The target is ribosomal protein S18 acetylase RimI from Bacillaceae.

Target sequence: MTIRNAKVEDARKIAELHIEGWRRAYDGIFPEDVLKELDVTDWTTWWSDMLQQSQVITKIVVSEYGTIVGVVSGGPLRDSFISGYDGELYAIYLAPEVQGTGLGRKLFLSMAGQLQEYGFTSMIVWLAVKNETRYFYEKYGPVEVKRVINQYGVEDAAYGYTLQNLTDIERT

Starting minibinder sequence: MTSAELLELADLFLKTALFGEEQSDELEEKYEEAEESYEEFVEEYGEDYKEVNENGLTMTEVFKKVRRLYNMFRILRYERKN

A model of the two together, with the target as the first chain:
């Protein structure tokens, strides 16, 4: 499997991965009609425009069969109420068949490296506190910088990372 | 709300999902207005009312587009804040 920067031509396949991931993750949580109305044309348009933004970094994982099985997106920090940080990992989505393979770690570190190359010094990651993957993010030594309860009653935390520290960890 | 106003709102949801995050609460209020307006339309004319606008869309088709793009806006706003 290879990690590369996404191109505008990848937008539809990324949108398909995003929609499928959302439907699976939120089945029984969001109303069925909301999930059913997720439209690949709308989301392809959104991803096509995002992929043209110079400050947004999008990387994809391509399988040996040419299938897009993962995506990571990141860029400037979007939350104006978090001080002391400048970058953000917006999302990671993995196809079910590649989950638990260490690929999430590779995407996380790849985004951290790319943000550092662009001149960022830090990275925020938002995650649900009850998410099983939380300890994956905790092993990289974050600082919890904010915690909120979202509109669905889910507790979310913002973890802050110093990008130089992540580069040092990668050497091990 | 007219179908033209609803289509403008749909476009605004798409653009805000891309770029304009600071106006998010105003857009929630506009969707509530659009939903009320559509409910009043359905009560008076029914979902199957056949009159179309200049783009060939019925009011129900226009509102369904507004709702789809509003739901995309909600999902992206949720993911942005987690």
């Amino acid at each position: 499997m290879t990690i590369r920067n996404a191109k505008v031509e990848d937008a539809r396949k990324i949108a398909e991965l995003h929609i499928e991931g959302w439907r699976r993750a939120y089945d029984g949580i969001f109303p069925e009609d909301v999930l059913k109305e997720l439209d690949v044309t709308d989301w392809t348009t959104w991803w096509s425009d995002m992929l043209q933004q110079s400050q947004v970094i999008t990387k994809i994982v391509v399988s040996e069969y040419g299938t897009i099985v993962g995506v990571v997106s990141g860029g400037p920090l979007r939350d104006s109420f978090i001080s002391g940080y400048d970058g953000e990992l917006y999302a990671i989505y993995l196809a079910p068949e590649v989950q638990g393979t260490g690929l999430g770690r590779k995407l996380f570190l790849s985004m951290a490296g790319q943000l550092q190359e662009y001149g960022f010094t830090s990275m925020i990651v938002w995650l649900a506190v009850k998410n099983e993957t939380r300890y994956f993010y905790e092993k990289y030594g974050p600082v919890e910088v904010k915690r909120v309860i979202n509109q669905y009653g889910v507790e979310d935390a913002a973890y802050g990372y110093t990008l130089q520290n992540l580069t040092d960890i990668e050497r091990t | 709300m007219t179908s033209a106003e609803l289509l403008e709102l749909a476009d605004l949801f798409l653009k805000t999902a891309l770029f304009g995050e600071e106006q998010s609460d105003e857009l929630e209020e506009k969707y509530e207005e659009a939903e009320e307006s559509y409910e009043e339309f359905v009560e008076e004319y029914g979902e199957d009312y056949k009159e179309v606008n200049e783009n060939g869309l019925t009011m129900t088709e226009v509102f369904k587009k507004v709702r789809r793009l509003y739901n995309m806006f909600r999902i992206l706003r949720y993911e942005r804040k987690n």

Every structure and every effect on binding here is a computational prediction, not a measurement.

## Design 1: R68Y

Q: Is predicted binding better after R68Y, or not?

A: It is worse. In helix 3, the binder's Arg68 forms a salt bridge with the target's Asp42. With tyrosine there, the binder cannot be placed reliably on the target. A neutral ring probably makes a poor substitute for the positive charge, and Arg68 stays.

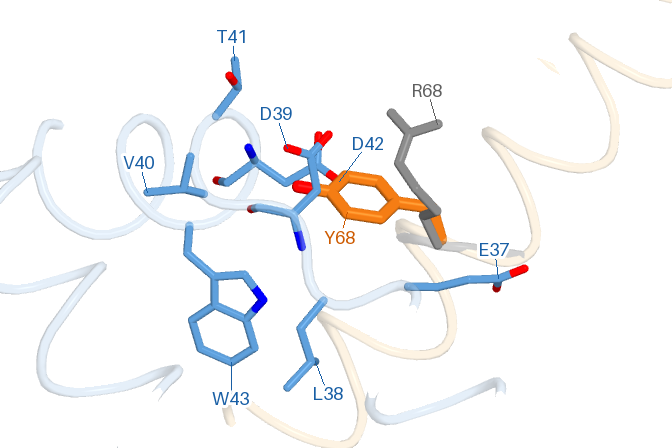
R68Y is laid onto the earlier design's pose, with the old side chain gray, the new one orange, and target residues including Glu37, Asp39 and Asp42 blue. Here and below, any dashes link polar atoms that lie close in one sampled model; the text counts only contacts that most of the models share.

## Design 2: K81R

Q: Is binding tighter or looser after K81R?

A: Tighter, by prediction. The binder's Lys81, late in helix 3, only grazes the target's Trp126 and Asp156. Arginine rests against both and forms a salt bridge with Asp156, while binder Asn71 gains a hydrogen bond to target Glu37. These contacts may help in this setting, though none is shown to be essential. K81R is carried forward.

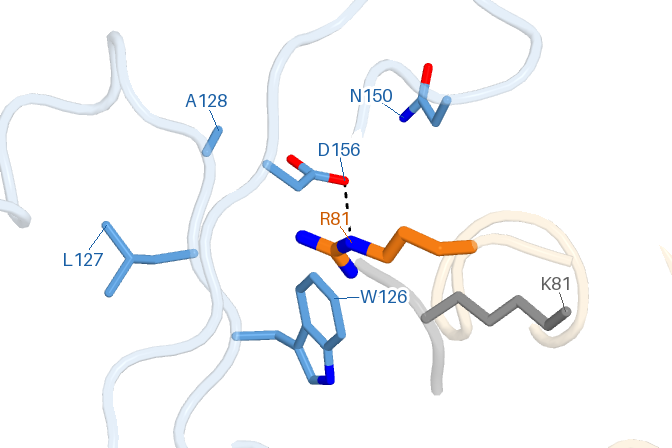
K81R is shown with target Trp126, Asn150 and Asp156.

## Design 3: R74V

Q: Would the R74V variant bind more weakly or more strongly than the best design so far?

A: Probably neither; the predictions are roughly equal. In helix 3, binder Arg74 brushes target Phe30 and Val34. Valine instead lies against target Tyr152, with a backbone hydrogen bond to it. Binder Glu79 and Arg81 gain packing, but Asn71 and Glu79 lose their hydrogen bonds to target Glu37 and Tyr93, respectively. The changes may cancel, and Arg74 stays.

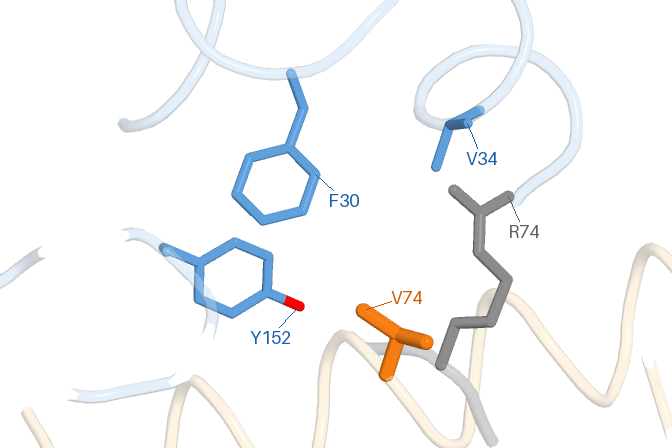
R74V is shown with target Phe30, Val34 and Tyr152.

## Design 4: Y78L

Q: Does Y78L make the binder hold the target better?

A: No, computed binding stays about the same. Binder Tyr78, in helix 3, nestles among target Tyr26, Ile29, Phe30 and Tyr152. Leucine keeps the tyrosine contacts and trades the others for target Trp22 and Asn150. This largely aromatic patch seems to accept either hydrophobic shape. Tyr78 is retained.

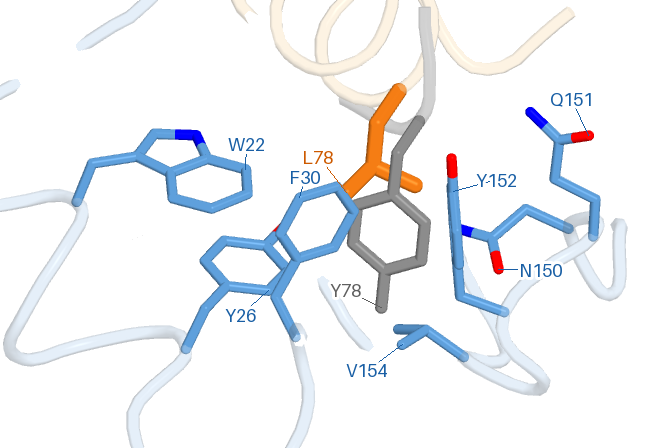
Y78L is shown with target Trp22, Tyr26, Phe30 and Tyr152.

## Design 5: L14Y

Q: Were the binder to carry L14Y, how would it fare against the target?

A: It is predicted to fare better than the best design so far. In helix 1, binder Leu14 only skims target Asp42, Thr45 and Trp46. Tyrosine presses against Trp46 and hydrogen-bonds to target Asp49, although binder Asn71 loses its bond to target Glu37. A longer side chain with a polar tip plausibly suits this aromatic and acidic surface. L14Y is kept.

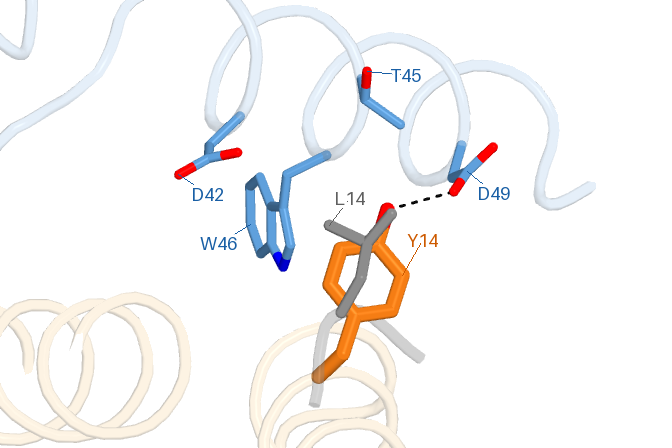
L14Y is shown with target Asp42, Thr45, Trp46 and Asp49.

## Design 6: R80K

Q: Is R80K a gain or a loss for binding?

A: Seemingly neither; the prediction is a wash. The binder's Arg80, in helix 3, lies against the target's Arg78 despite their shared positive charge. Lysine gives up that packing but remains nearby, so any repulsion presumably persists. Arg80 stays.

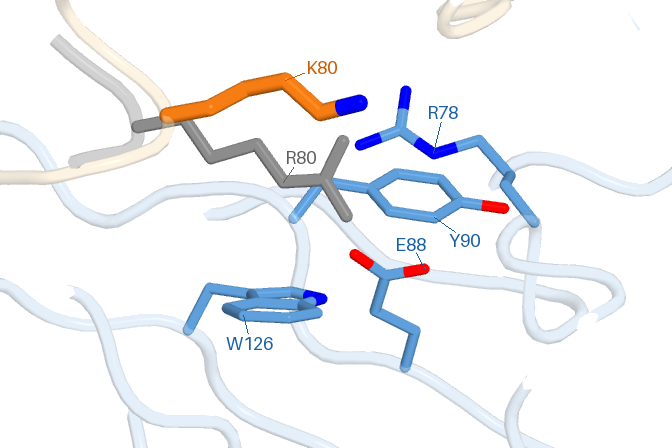
R80K is shown with target Arg78, Glu88, Tyr90 and Trp126.

## Design 7: R67I

Q: Is binding better after R67I, or not?

A: Not better; it is essentially unchanged in the prediction. Binder Arg67, in helix 3, forms a salt bridge with target Glu37, whereas isoleucine finds no lasting partner. Binder Glu79 gains a hydrogen bond to target His18. Either the bridge matters little or the new bond offsets its loss. The edit is set aside.

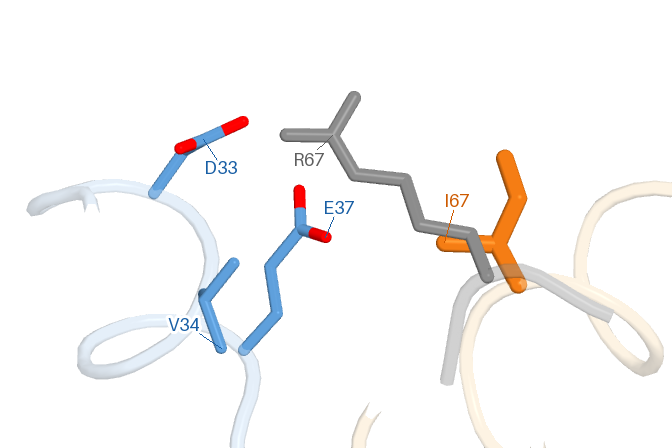
R67I is shown with target Asp33, Val34 and Glu37.

## Design 8: I75V

Q: Does I75V give tighter or looser binding?

A: Tighter, as modelled. In helix 3, binder Ile75 sits among target Trp22, Tyr26, Phe30, Leu38 and Trp43. The smaller valine retains Trp22, Phe30 and Trp43. Meanwhile, binder Asn71 and Arg74 gain hydrogen bonds to target Glu37 and Tyr152, respectively, and binder Tyr78 reaches Trp22. Trimming the side chain may let its neighbours settle more closely. I75V is carried forward.

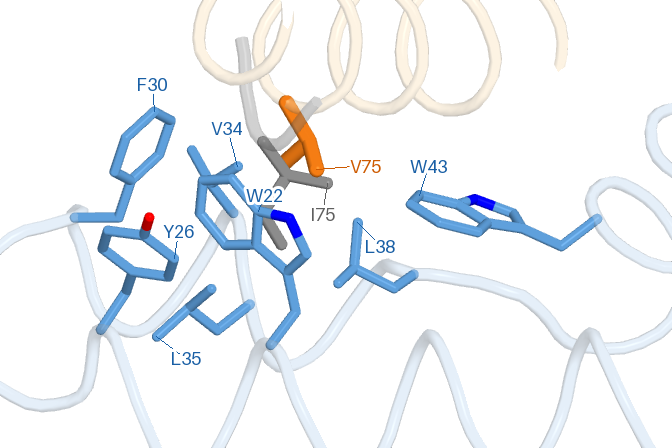
I75V is shown with target Trp22, Tyr26, Phe30, Leu38 and Trp43.

## Design 9: E79S

Q: Would the E79S variant bind more weakly or more strongly than the best design so far?

A: More weakly, the prediction suggests. Binder Glu79, in helix 3, hydrogen-bonds to target His18, Trp22 and Tyr93. Serine still touches Trp22, but those bonds vanish and the binder shifts on the target. Serine is probably too short to serve the donors that glutamate's carboxylate reaches. Glu79 stays.

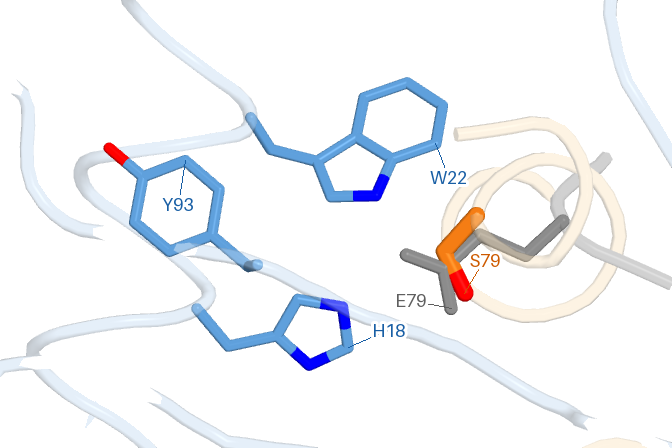
E79S is shown with target His18, Trp22 and Tyr93.

## Design 10: R81K

Q: Does R81K improve binding?

A: No, predicted binding holds about level. Restoring lysine in the binder's helix 3 removes the salt bridge to target Asp156 but preserves packing against it and target Trp126. Lysine now fits more closely than in the starting design, which may explain why reversing an earlier gain costs so little. Arg81 remains.

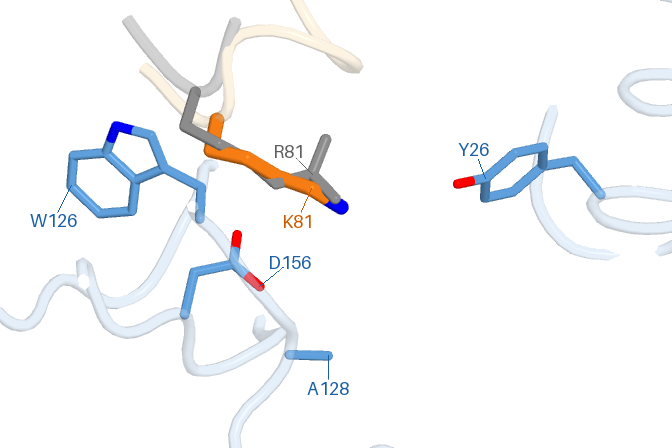
R81K is shown with target Tyr26, Trp126, Ala128 and Asp156.

## Design 11: R68M

Q: How would a binder carrying R68M compare with the best design so far?

A: It is expected to fare far worse. Binder Arg68 lies against target Asp39 and pairs with target Asp42. With methionine, no dependable bound arrangement emerges. Methionine is long and flexible but, like tyrosine, uncharged, suggesting that this acidic patch needs a positive partner. Arg68 stays.

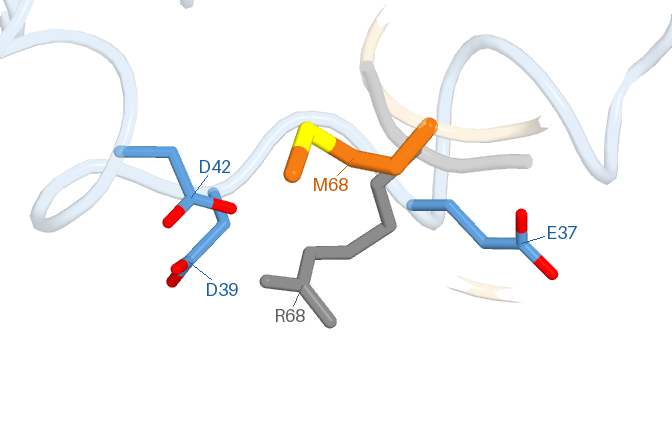
R68M is shown with target Glu37, Asp39 and Asp42.

## Design 12: G20S

Q: Would you call G20S a gain or a loss for binding?

A: A predicted gain. Binder Gly20, in the loop after helix 1, has no consistent target partner, and serine only lightly meets target Arg78 and Asp79. Elsewhere, binder Tyr14 gives up packing against target Trp46 and hydrogen bonds to the backbone of target Thr45 and Trp46, instead touching and hydrogen-bonding to target Asp42. Binder Thr16 gains a hydrogen bond to Trp46. Replacing flexible glycine may favor a different loop shape. G20S is kept.

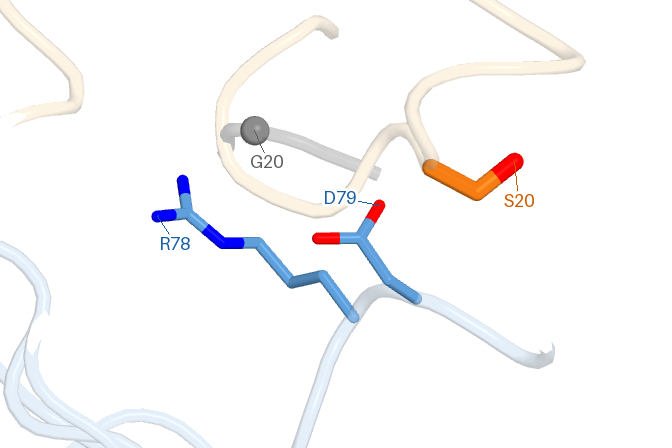
G20S is shown near target Arg78 and Asp79, with the old binder laid onto the new pose.

## Design 13: S24L

Q: Is binding better after S24L, or not?

A: Yes, it is predicted to be far better. Neither serine nor leucine at this helix 2 position keeps contact with the target. Binder Glu21 gains packing against target Asp79, while binder Leu18 loses it against target Arg78. These contacts do not explain so large a gain. Leucine favors helices and might steady the binder's own fold. S24L is carried forward.

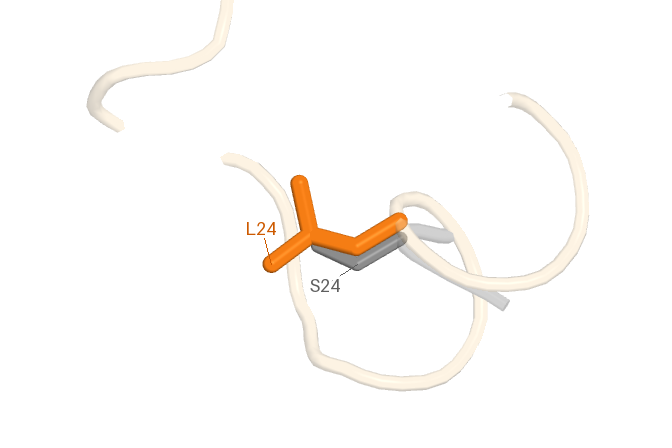
S24L is shown with no target residue close enough to be drawn.

## Design 14: M72L

Q: Is binding tighter or looser with M72L?

A: Neither, really, as computed. Binder Met72, in helix 3, rests against target Asp42, Trp43 and Trp46. The shorter, branched leucine loses Trp46 but keeps the rest, which apparently suffices. Met72 is retained.

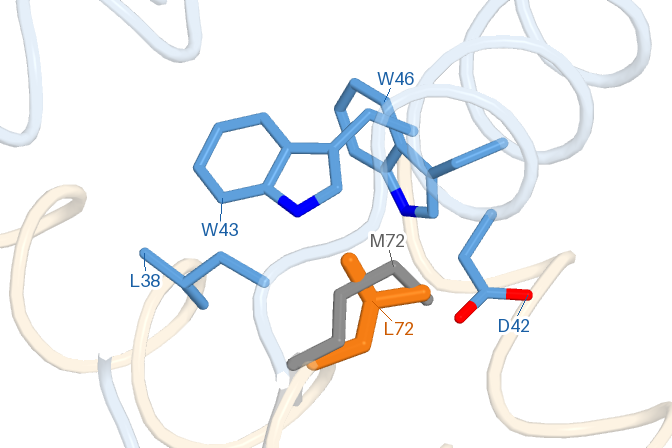
M72L is shown with target Leu38, Asp42, Trp43 and Trp46.

## Design 15: R68K

Q: Would R68K weaken or strengthen binding relative to the best design so far?

A: Probably neither; the two are modelled as roughly equal. Binder Lys68 keeps the salt bridge to target Asp42 and swaps arginine's contact with target Glu37 for packing and a salt bridge with target Asp39. Elsewhere, binder Leu18 regains target Arg78, and binder Glu21 loses its packing and backbone hydrogen bond with target Asp79. Set beside tyrosine and methionine, lysine points to positive charge as the requirement. Arg68 stays.

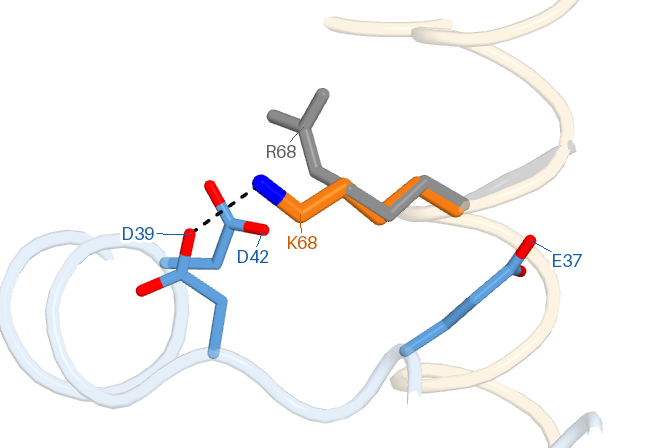
R68K is shown with target Glu37, Asp39 and Asp42.

## Design 16: R80L

Q: Does R80L make the binder bind better?

A: No, it is predicted to bind worse. Leucine removes the like-charge pairing of binder Arg80 with target Arg78 and leans on target Tyr90 instead. However, binder Ala17 loses contact with target Trp46, and binder Glu21 loses its packing and backbone hydrogen bond with target Asp79. These losses may outweigh any relief from repulsion. Since lysine is tolerated, a long, positive side chain seems preferred. Arg80 remains.

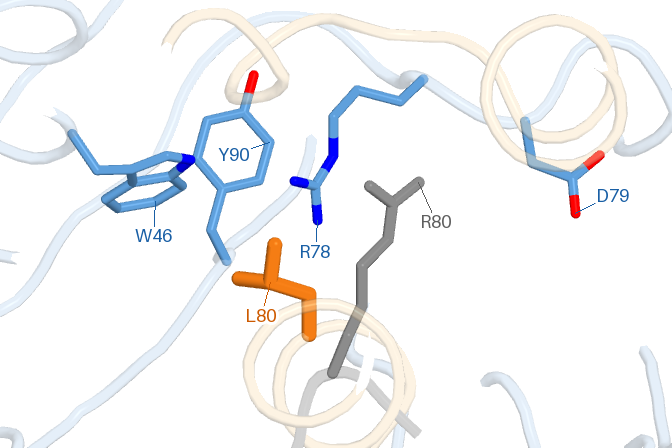
R80L is shown with target Trp46, Arg78, Asp79 and Tyr90.

## Design 17: R81K

Q: Were the binder to carry R81K alongside G20S and S24L, how would it fare?

A: The prediction puts it on par with the best design so far. Binder Arg81 now forms its salt bridge with target Asp79. Lysine loses this, and binder Glu21 loses its packing and backbone bond there, but position 81 still rests against target Trp126 and Asp156. The bridge again looks dispensable. The edit is not adopted.

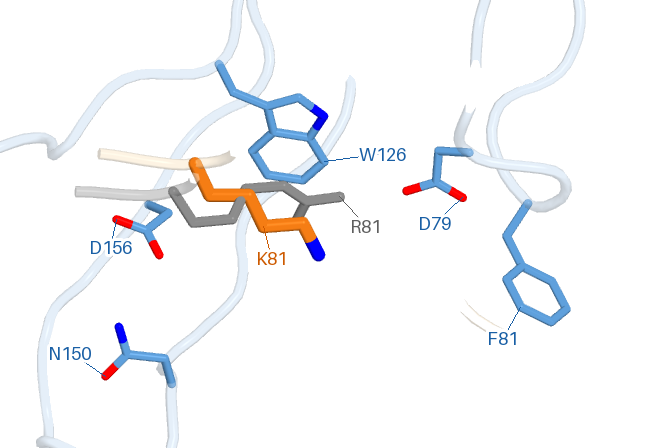
R81K is shown with target Asp79, Trp126 and Asp156.

## What the predictions favor

The best design overall is design 13, which carries L14Y, G20S, S24L, I75V and K81R. It has a confidently modelled interface and is predicted to bind far better than the start.

Final sequence: MTSAELLELADLFYKTALFSEEQLDELEEKYEEAEESYEEFVEEYGEDYKEVNENGLTMTEVFKKVRRLYNMFRVLRYERRN

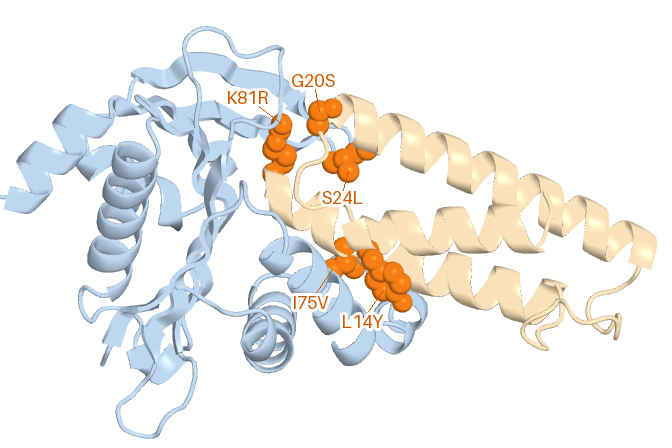
The whole final complex is shown with the target pale blue, the binder pale orange, and side chains that differ from the start as orange spheres.

The binder's helix 3 carries most of the interface. The predictions favor arginine or lysine at position 68, facing target Asp42, and glutamate at 79, reaching target His18 and Tyr93. Between them, hydrophobic binder residues 72, 75, 76 and 78 cover an aromatic surface that includes target Trp22, Phe30, Trp43 and Trp46. Valine is preferred to isoleucine at 75, while 72 and 78 also accept leucine. Binder positions 80 and 81 suit arginine or lysine, with arginine's advantage at 81 appearing only in the starting context. The binder's arginines at 67 and 74 each seem replaceable.

Elsewhere on the binder, the predictions favor tyrosine at 14 beside the target's acidic residues, serine at 20, and especially leucine at 24, which appears to act indirectly. They argue against an uncharged side chain at 68, shortening Glu79 to serine, and replacing Arg80 with leucine merely because it sits near a like charge.